# Mutating an antibody against an ENTH domain-containing protein

The target is an ENTH domain-containing protein from Bacillaceae: METASVLTNLERKIITIIQHHNKRGRSTSLRELKMRLSHEESKIQSTIEDLIKREWIKIHENEWTVVKKLF

The starting antibody Fv, with heavy (HC) and light (LC) chains each numbered sequentially: VH: QVQLVQSGGEVKKPGASVKVSCKASGYTDENQLFSWVRQAPGQGLEWMGWIVSELSMAKYAQKVQGRVSMTIDTHTSTANMELRSLRSDDTAVYYCAKTLVYLNPRGQRNYKLVWGQGTTVTVSS VL: DVVMTQSPLSLPVTLGQPASISCRSSQSLVYADGETYLSWFQQRPGQSPRRLIYKVSNRESGVPDRFSGSGSGTDFTLKISRVEAEDVGVYYCMQARGNRYTFGGGTKVEIK

All structures and effects on binding here are computed predictions, not measurements.

## Round 1

Problem: What do HC V52I and S56Q, both in CDR-H2, do to the starting design?

Solution: The ranking hardly moves, so the starting design remains the reference. Isoleucine rests against target I59 just as valine does, and HC 56 gives up only a faint contact with target E49.

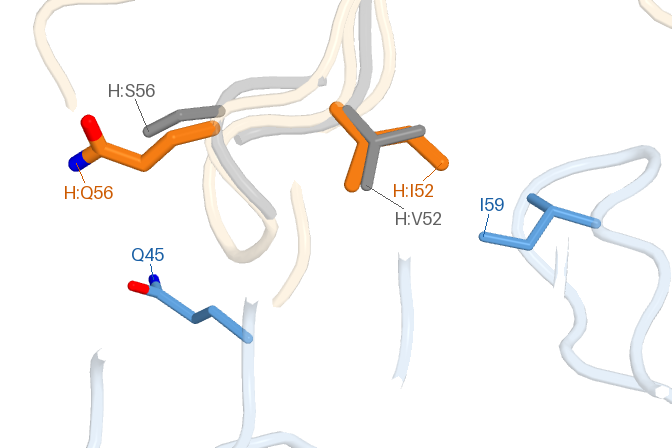
HC V52I and S56Q near target Q45 and I59, with old side chains gray, new ones orange and target residues blue. Here and below, any dashes link polar atoms that lie close in one sampled model; a bond that most other predictions lack is treated as absent in the text.

## Round 2

Problem: How do HC R109K and Y111N fare with LC Y31W and A96G?

Solution: They rank worse. In CDR-H3, HC R109 forms a salt bridge with target E63 and hydrogen-bonds to the target G25 backbone, while HC Y111 also bonds to E63. Lysine and asparagine bond to target S27 and E61 instead. Releasing E63 may be the cost, as both LC positions keep their contacts.

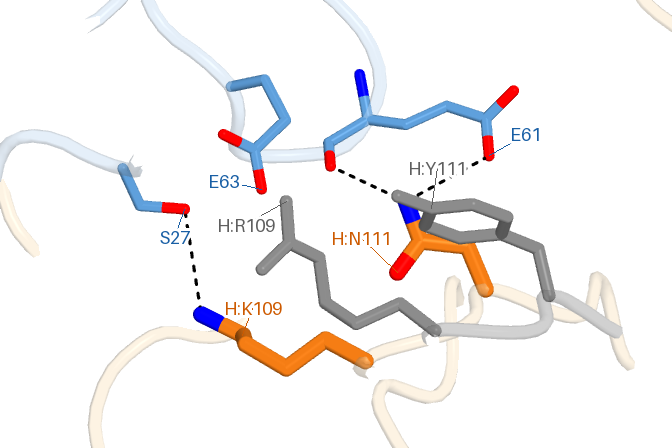
HC R109K and Y111N near target S27, E61 and E63, with the old binder overlaid on the new pose.

## Round 3

Problem: What happens with HC L33Y in CDR-H1, plus HC T99S and V101T in CDR-H3?

Solution: The design ranks better and becomes the reference. Tyrosine reaches target E61 as well as N62, serine adds a hydrogen bond to E61, and threonine settles against target E63. Hydroxyl-bearing side chains plausibly suit this acidic loop, though no single mutation can take the credit.

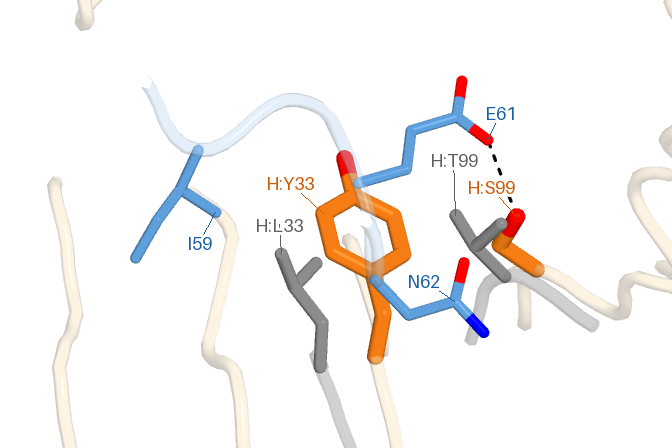
HC T99S and L33Y beside target I59, E61 and N62.

## Round 4

Problem: Where do HC S99N and T101S lead, together with LC A32F and Y37T?

Solution: They are predicted to diminish binding. HC 99 still hydrogen-bonds to target E61, and new bonds form to target E63 and K58. Losses elsewhere, including HC N31's bond to the target N62 backbone, may outweigh these, but the contacts give no clear explanation.

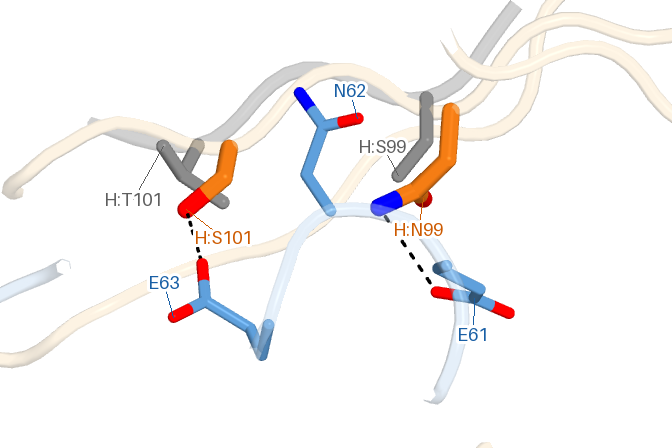
HC S99N and T101S beside target E61, N62 and E63.

## Round 5

Problem: What is the effect of HC L55D with LC A32F?

Solution: The pair ranks worse. HC L55, in CDR-H2, nestles against target Q45, I48 and W64. Aspartate gains a salt bridge to target K34 but leaves I48 and W64, and neighboring HC E54 loses its bond to the target L30 backbone. A charge seems a poor trade for that hydrophobic contact.

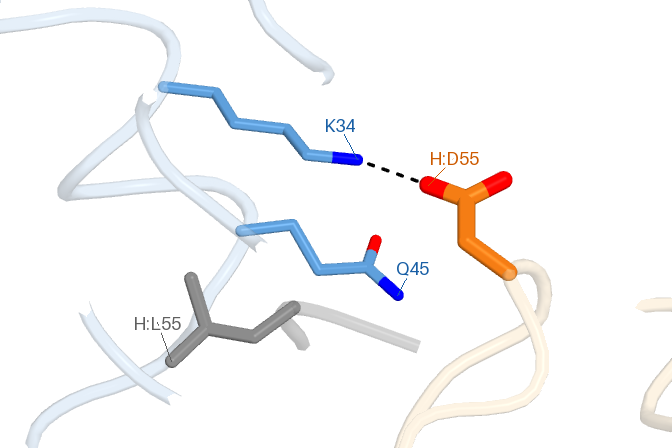
HC L55D near target K34 and Q45, with the old binder overlaid on the new pose.

## Round 6

Problem: How does the design respond to HC Y33R and S99M with LC Y31F and D33Y?

Solution: It ranks worse. The new CDR-L1 rings reach additional target residues, including T65, but methionine cannot reproduce serine's hydrogen bond to target E61. The antibody also shifts, and HC D29 and N31 lose bonds to target N62, suggesting a poorer fit around that loop.

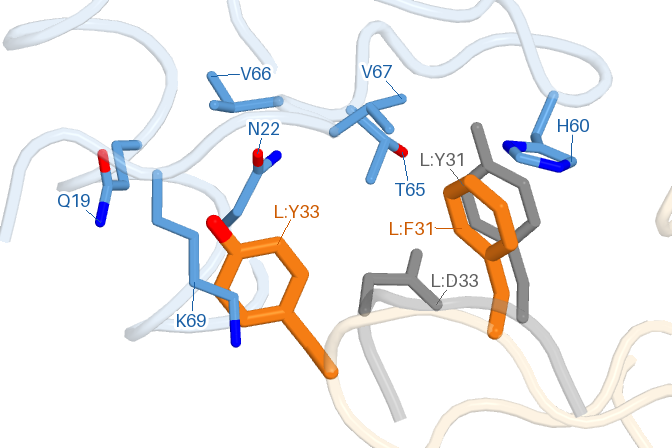
LC D33Y and Y31F near target N22, H60, T65, V67 and K69, with the old binder overlaid on the new pose.

## Round 7

Problem: What comes of HC Y33N alongside LC D33S, R97N and Y101W?

Solution: Predicted binding diminishes. HC 33 trades its ring's contacts with target E61 and N62 for a hydrogen bond to N62. LC 33 lets go of target V67, LC 97 loses its backbone bond to target K58, and tryptophan only grazes target H60. These losses may add up.

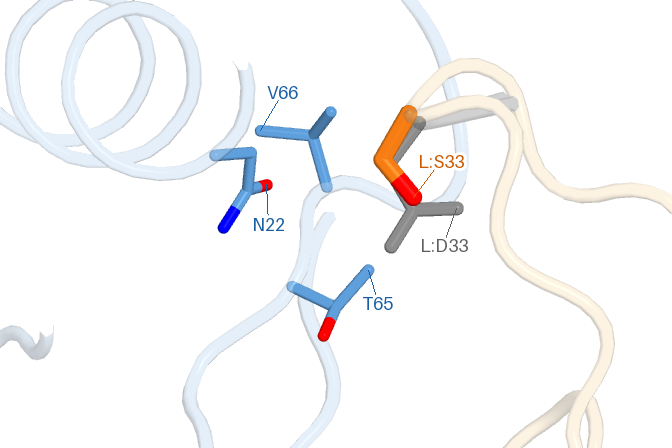
LC D33S near target N22, T65 and V66, with the old binder overlaid on the new pose.

## Round 8

Problem: What if two tyrosines are replaced, through HC Y33Q and LC Y37G?

Solution: The design ranks about level, and the reference stands. Glycine abandons target K58 and H60, while glutamine hydrogen-bonds with target N62. Gain and loss may cancel, and neither ring appears indispensable.

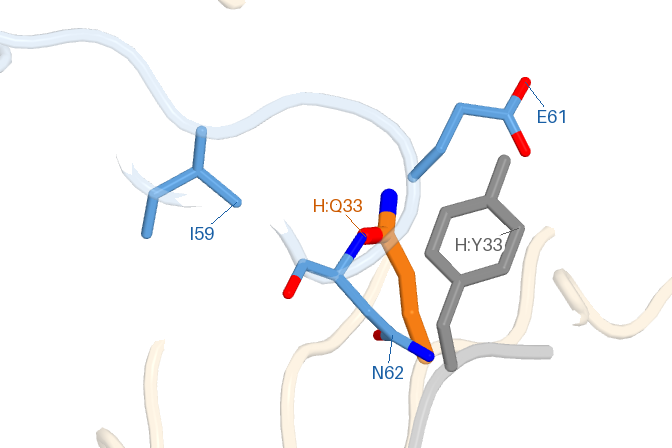
HC Y33Q beside target I59, E61 and N62.

## Round 9

Problem: How does HC L55T perform with LC Y37F and Y101A?

Solution: The combination ranks worse. Threonine still touches target W64 but not Q45 or I48. Phenylalanine preserves the contacts with target K58 and H60, and LC 101 has little contact to lose, so the shorter side chain at HC 55 is the likeliest cause.

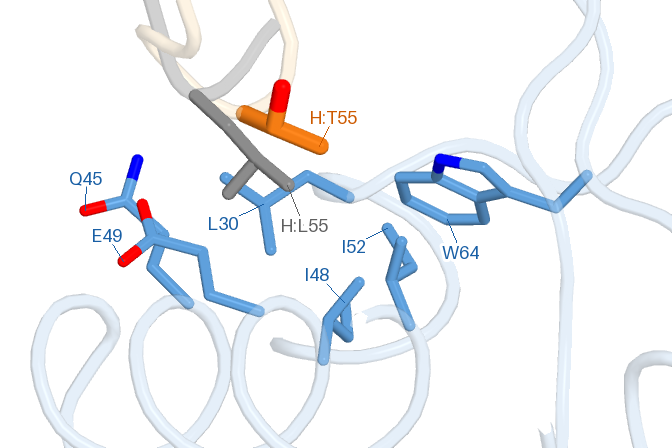
HC L55T among target Q45, I48, E49 and W64.

## Round 10

Problem: What follows from HC L100V with LC A32G, A96S and R97Y?

Solution: These mutations are predicted to boost binding, and all enter the reference. In CDR-L3, LC S96 lies against target H60 and hydrogen-bonds to it, which alanine's methyl group cannot do. LC 97 keeps its backbone bond to target K58, and the other two positions make little or no contact. Serine is a plausible contributor, though it is not tested alone.

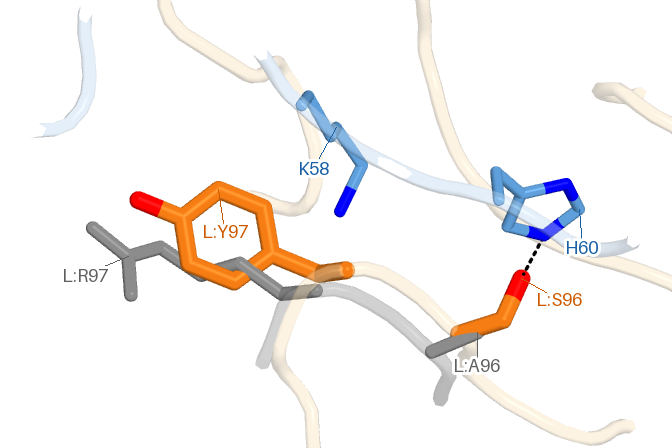
LC A96S and R97Y beside target K58 and H60.

## Round 11

Problem: Do HC N31H and LC Y31W, Y37F and Y101H change the ranking?

Solution: Yes, the design ranks worse. Tryptophan adds contact with target E55, but HC H31 only brushes target N62, and adjacent HC E30 loses its salt bridge to target R31. A loosened CDR-H1 may be responsible.

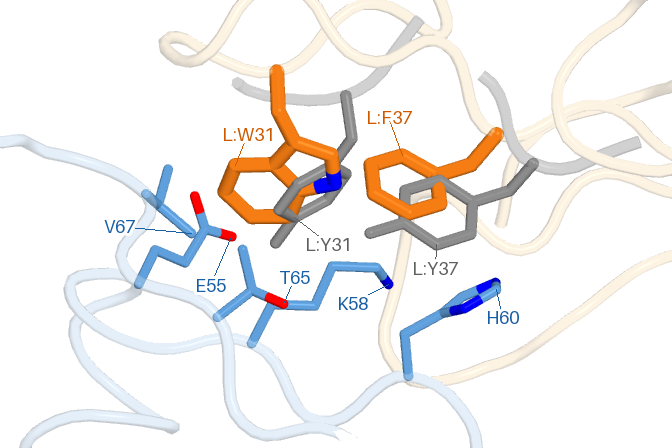
LC Y31W and Y37F near target E55, K58, H60 and V67.

## Round 12

Problem: What do HC L113V and LC Y31R and S96G do together?

Solution: They diminish predicted binding. Arginine pairs with target E55 but brings a positive charge close to target K58. Glycine bonds to K58 through its backbone, yet forfeits serine's hold on target H60. Either drawback could matter, whereas HC 113 scarcely meets the target.

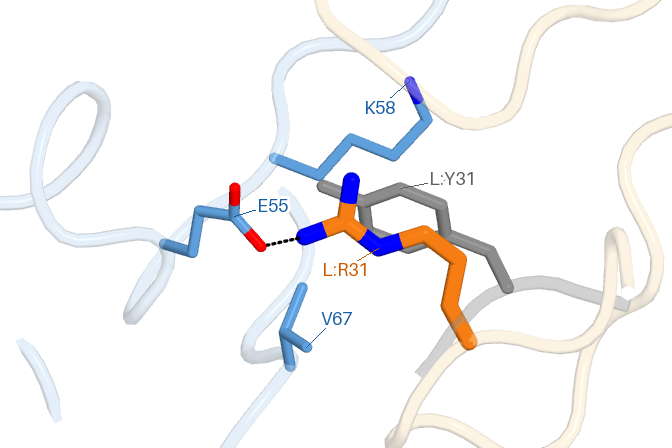
LC Y31R beside target E55, K58 and V67.

## Round 13

Problem: How does HC L55N with LC Y31W and S96T compare with the reference?

Solution: It ranks far worse. Tryptophan gains a bond to the target V66 backbone, and threonine keeps the bond to target H60. Asparagine, however, contacts only target Q45, leaving I48 and W64. As with aspartate, lost hydrophobic contact is the leading suspect.

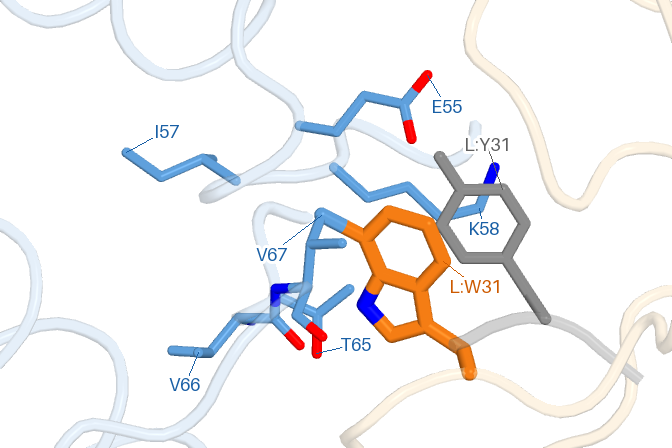
LC Y31W near target K58, V66 and V67.

## Round 14

Problem: What about LC G32V and Y97Q?

Solution: This variant ranks worse. Valine meets target V67 while LC Y31 loses that contact, so the added bulk may just displace a neighbor. Glutamine loses the backbone bond to target K58, perhaps because the side chain influences how the loop sits.

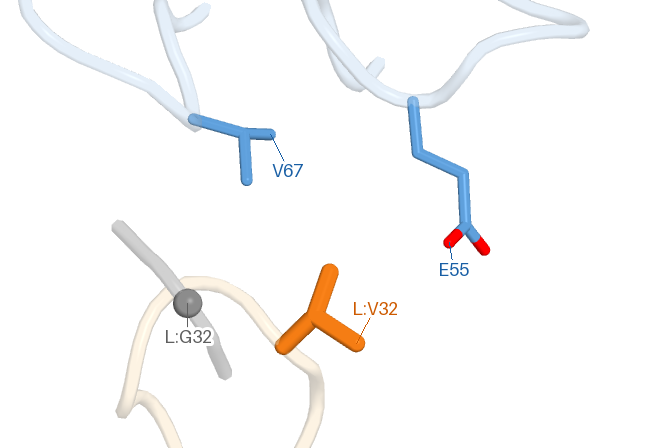
LC G32V near target E55 and V67.

## Round 15

Problem: Where does the design land with HC S56N and LC N99L?

Solution: It ranks better and takes over as the reference. Neither original residue contacts the target consistently. Now the HC N56 backbone bonds to target E49, while leucine skims target I59. Backbone bonds also appear from HC E54 to target Q45 and from LC S96 to target K58, suggesting better-seated loops.

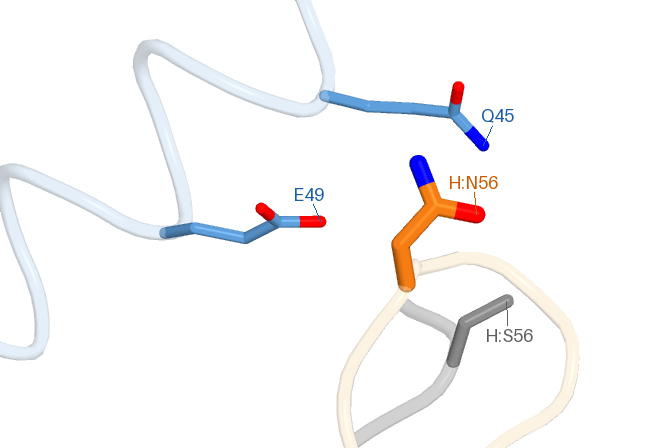
HC S56N beside target Q45 and E49.

## Round 16

Problem: What results from HC Y33R with LC Y37S and S96Y?

Solution: Binding is predicted to diminish. Arginine bonds to the target E61 backbone, but both LC positions lose their hold on target K58 and H60. Serine may be too short to reach that strand from LC 37, and tyrosine too large to fit at LC 96.

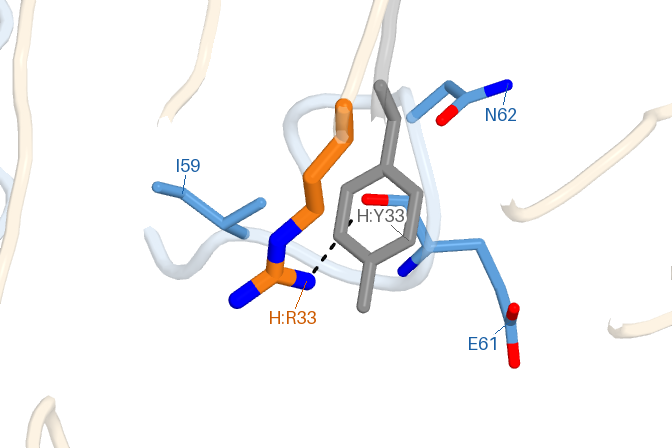
HC Y33R beside target I59, E61 and N62.

## Round 17

Problem: How do HC N56K and S99A combine with LC G32L and G98A?

Solution: Together they rank worse. Alanine lacks the hydroxyl that bonds to target E61, and HC 56 loses its backbone bond to target E49. Leucine's new contacts with target E55 and V67 apparently do not compensate.

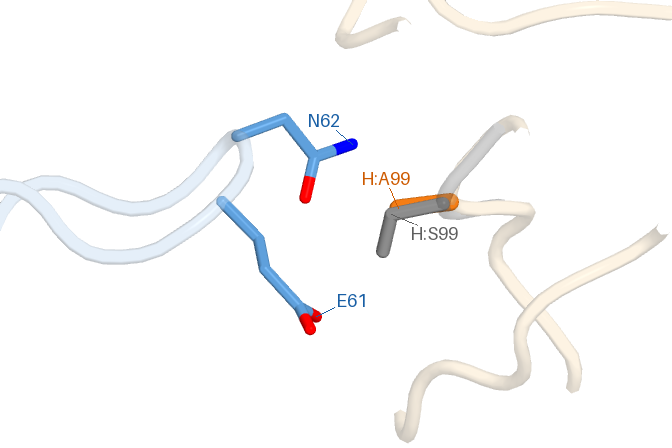
HC S99A beside target E61 and N62.

## Round 18

Problem: What is the outcome of HC L55M and R109V?

Solution: The design ranks far worse. Valine loses all of arginine's contacts with the target's G25–S27 loop. Methionine retains target I48 and W64 but not Q45 or E49, and the backbone bonds from HC E54 and N56 to that helix disappear. Either mutation, or both, could drive the drop.

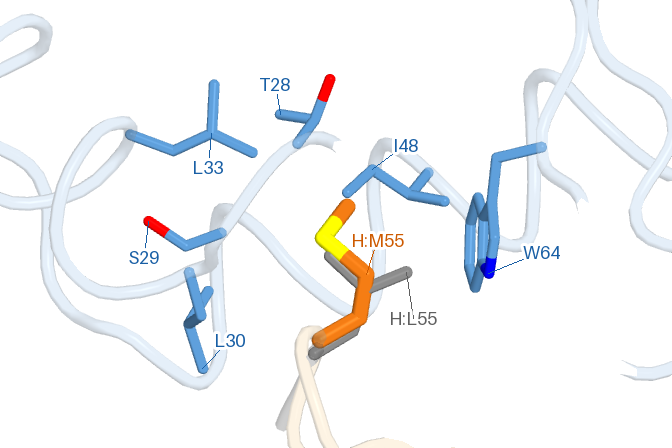
HC L55M near target L30, I48 and W64, with the old binder overlaid on the new pose.

## What this target wants from a binder

The best design comes from round 15. It ranks far better than the start and has a confidently predicted interface. It carries HC L33Y, S56N, T99S, L100V and V101T, plus LC A32G, A96S, R97Y and N99L.

Its sequence is: VH: QVQLVQSGGEVKKPGASVKVSCKASGYTDENQYFSWVRQAPGQGLEWMGWIVSELNMAKYAQKVQGRVSMTIDTHTSTANMELRSLRSDDTAVYYCAKSVTYLNPRGQRNYKLVWGQGTTVTVSS VL: DVVMTQSPLSLPVTLGQPASISCRSSQSLVYGDGETYLSWFQQRPGQSPRRLIYKVSNRESGVPDRFSGSGSGTDFTLKISRVEAEDVGVYYCMQSYGLRYTFGGGTKVEIK

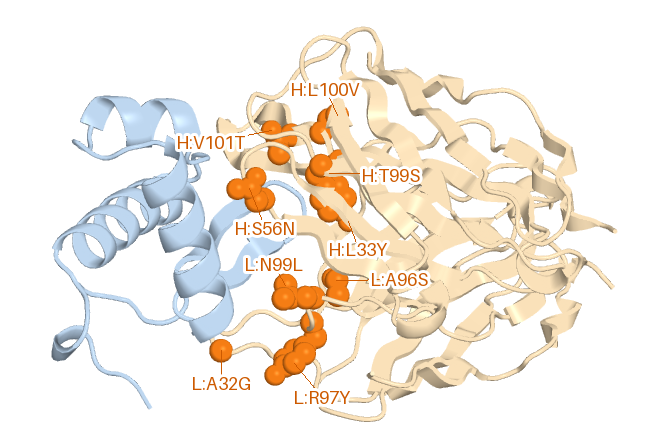
The final complex, with the target pale blue, the binder pale orange and the mutated side chains as orange spheres.

Because mutations always come in groups, the preferences at individual positions are inferences.

At the target's Q45–I52 helix and nearby W64, the predictions favor leucine at HC 55, flanked by backbone hydrogen bonds from HC E54 and N56. Every design replacing that leucine ranks worse, even with hydrophobic methionine.

Around target E61–E63, they favor a small hydrogen-bonding serine at HC 99 and tyrosines at HC 33 and 111, although glutamine appears tolerated at HC 33. Charged residues add support: LC R51 pairs with target E61, HC E30 pairs with target R31, and the long HC R109 reaches target G25–S27.

Along target K58–H60, they favor serine at LC 96, a preserved backbone bond from LC 97, and tyrosine at LC 31 spanning target E55, K58 and V67.

The predictions argue against arginine at HC 33 or LC 31, bulk at LC 32 or 96, and shortening HC R109. Extra contacts alone are no guarantee: designs that gain them while loosening these anchors repeatedly rank worse.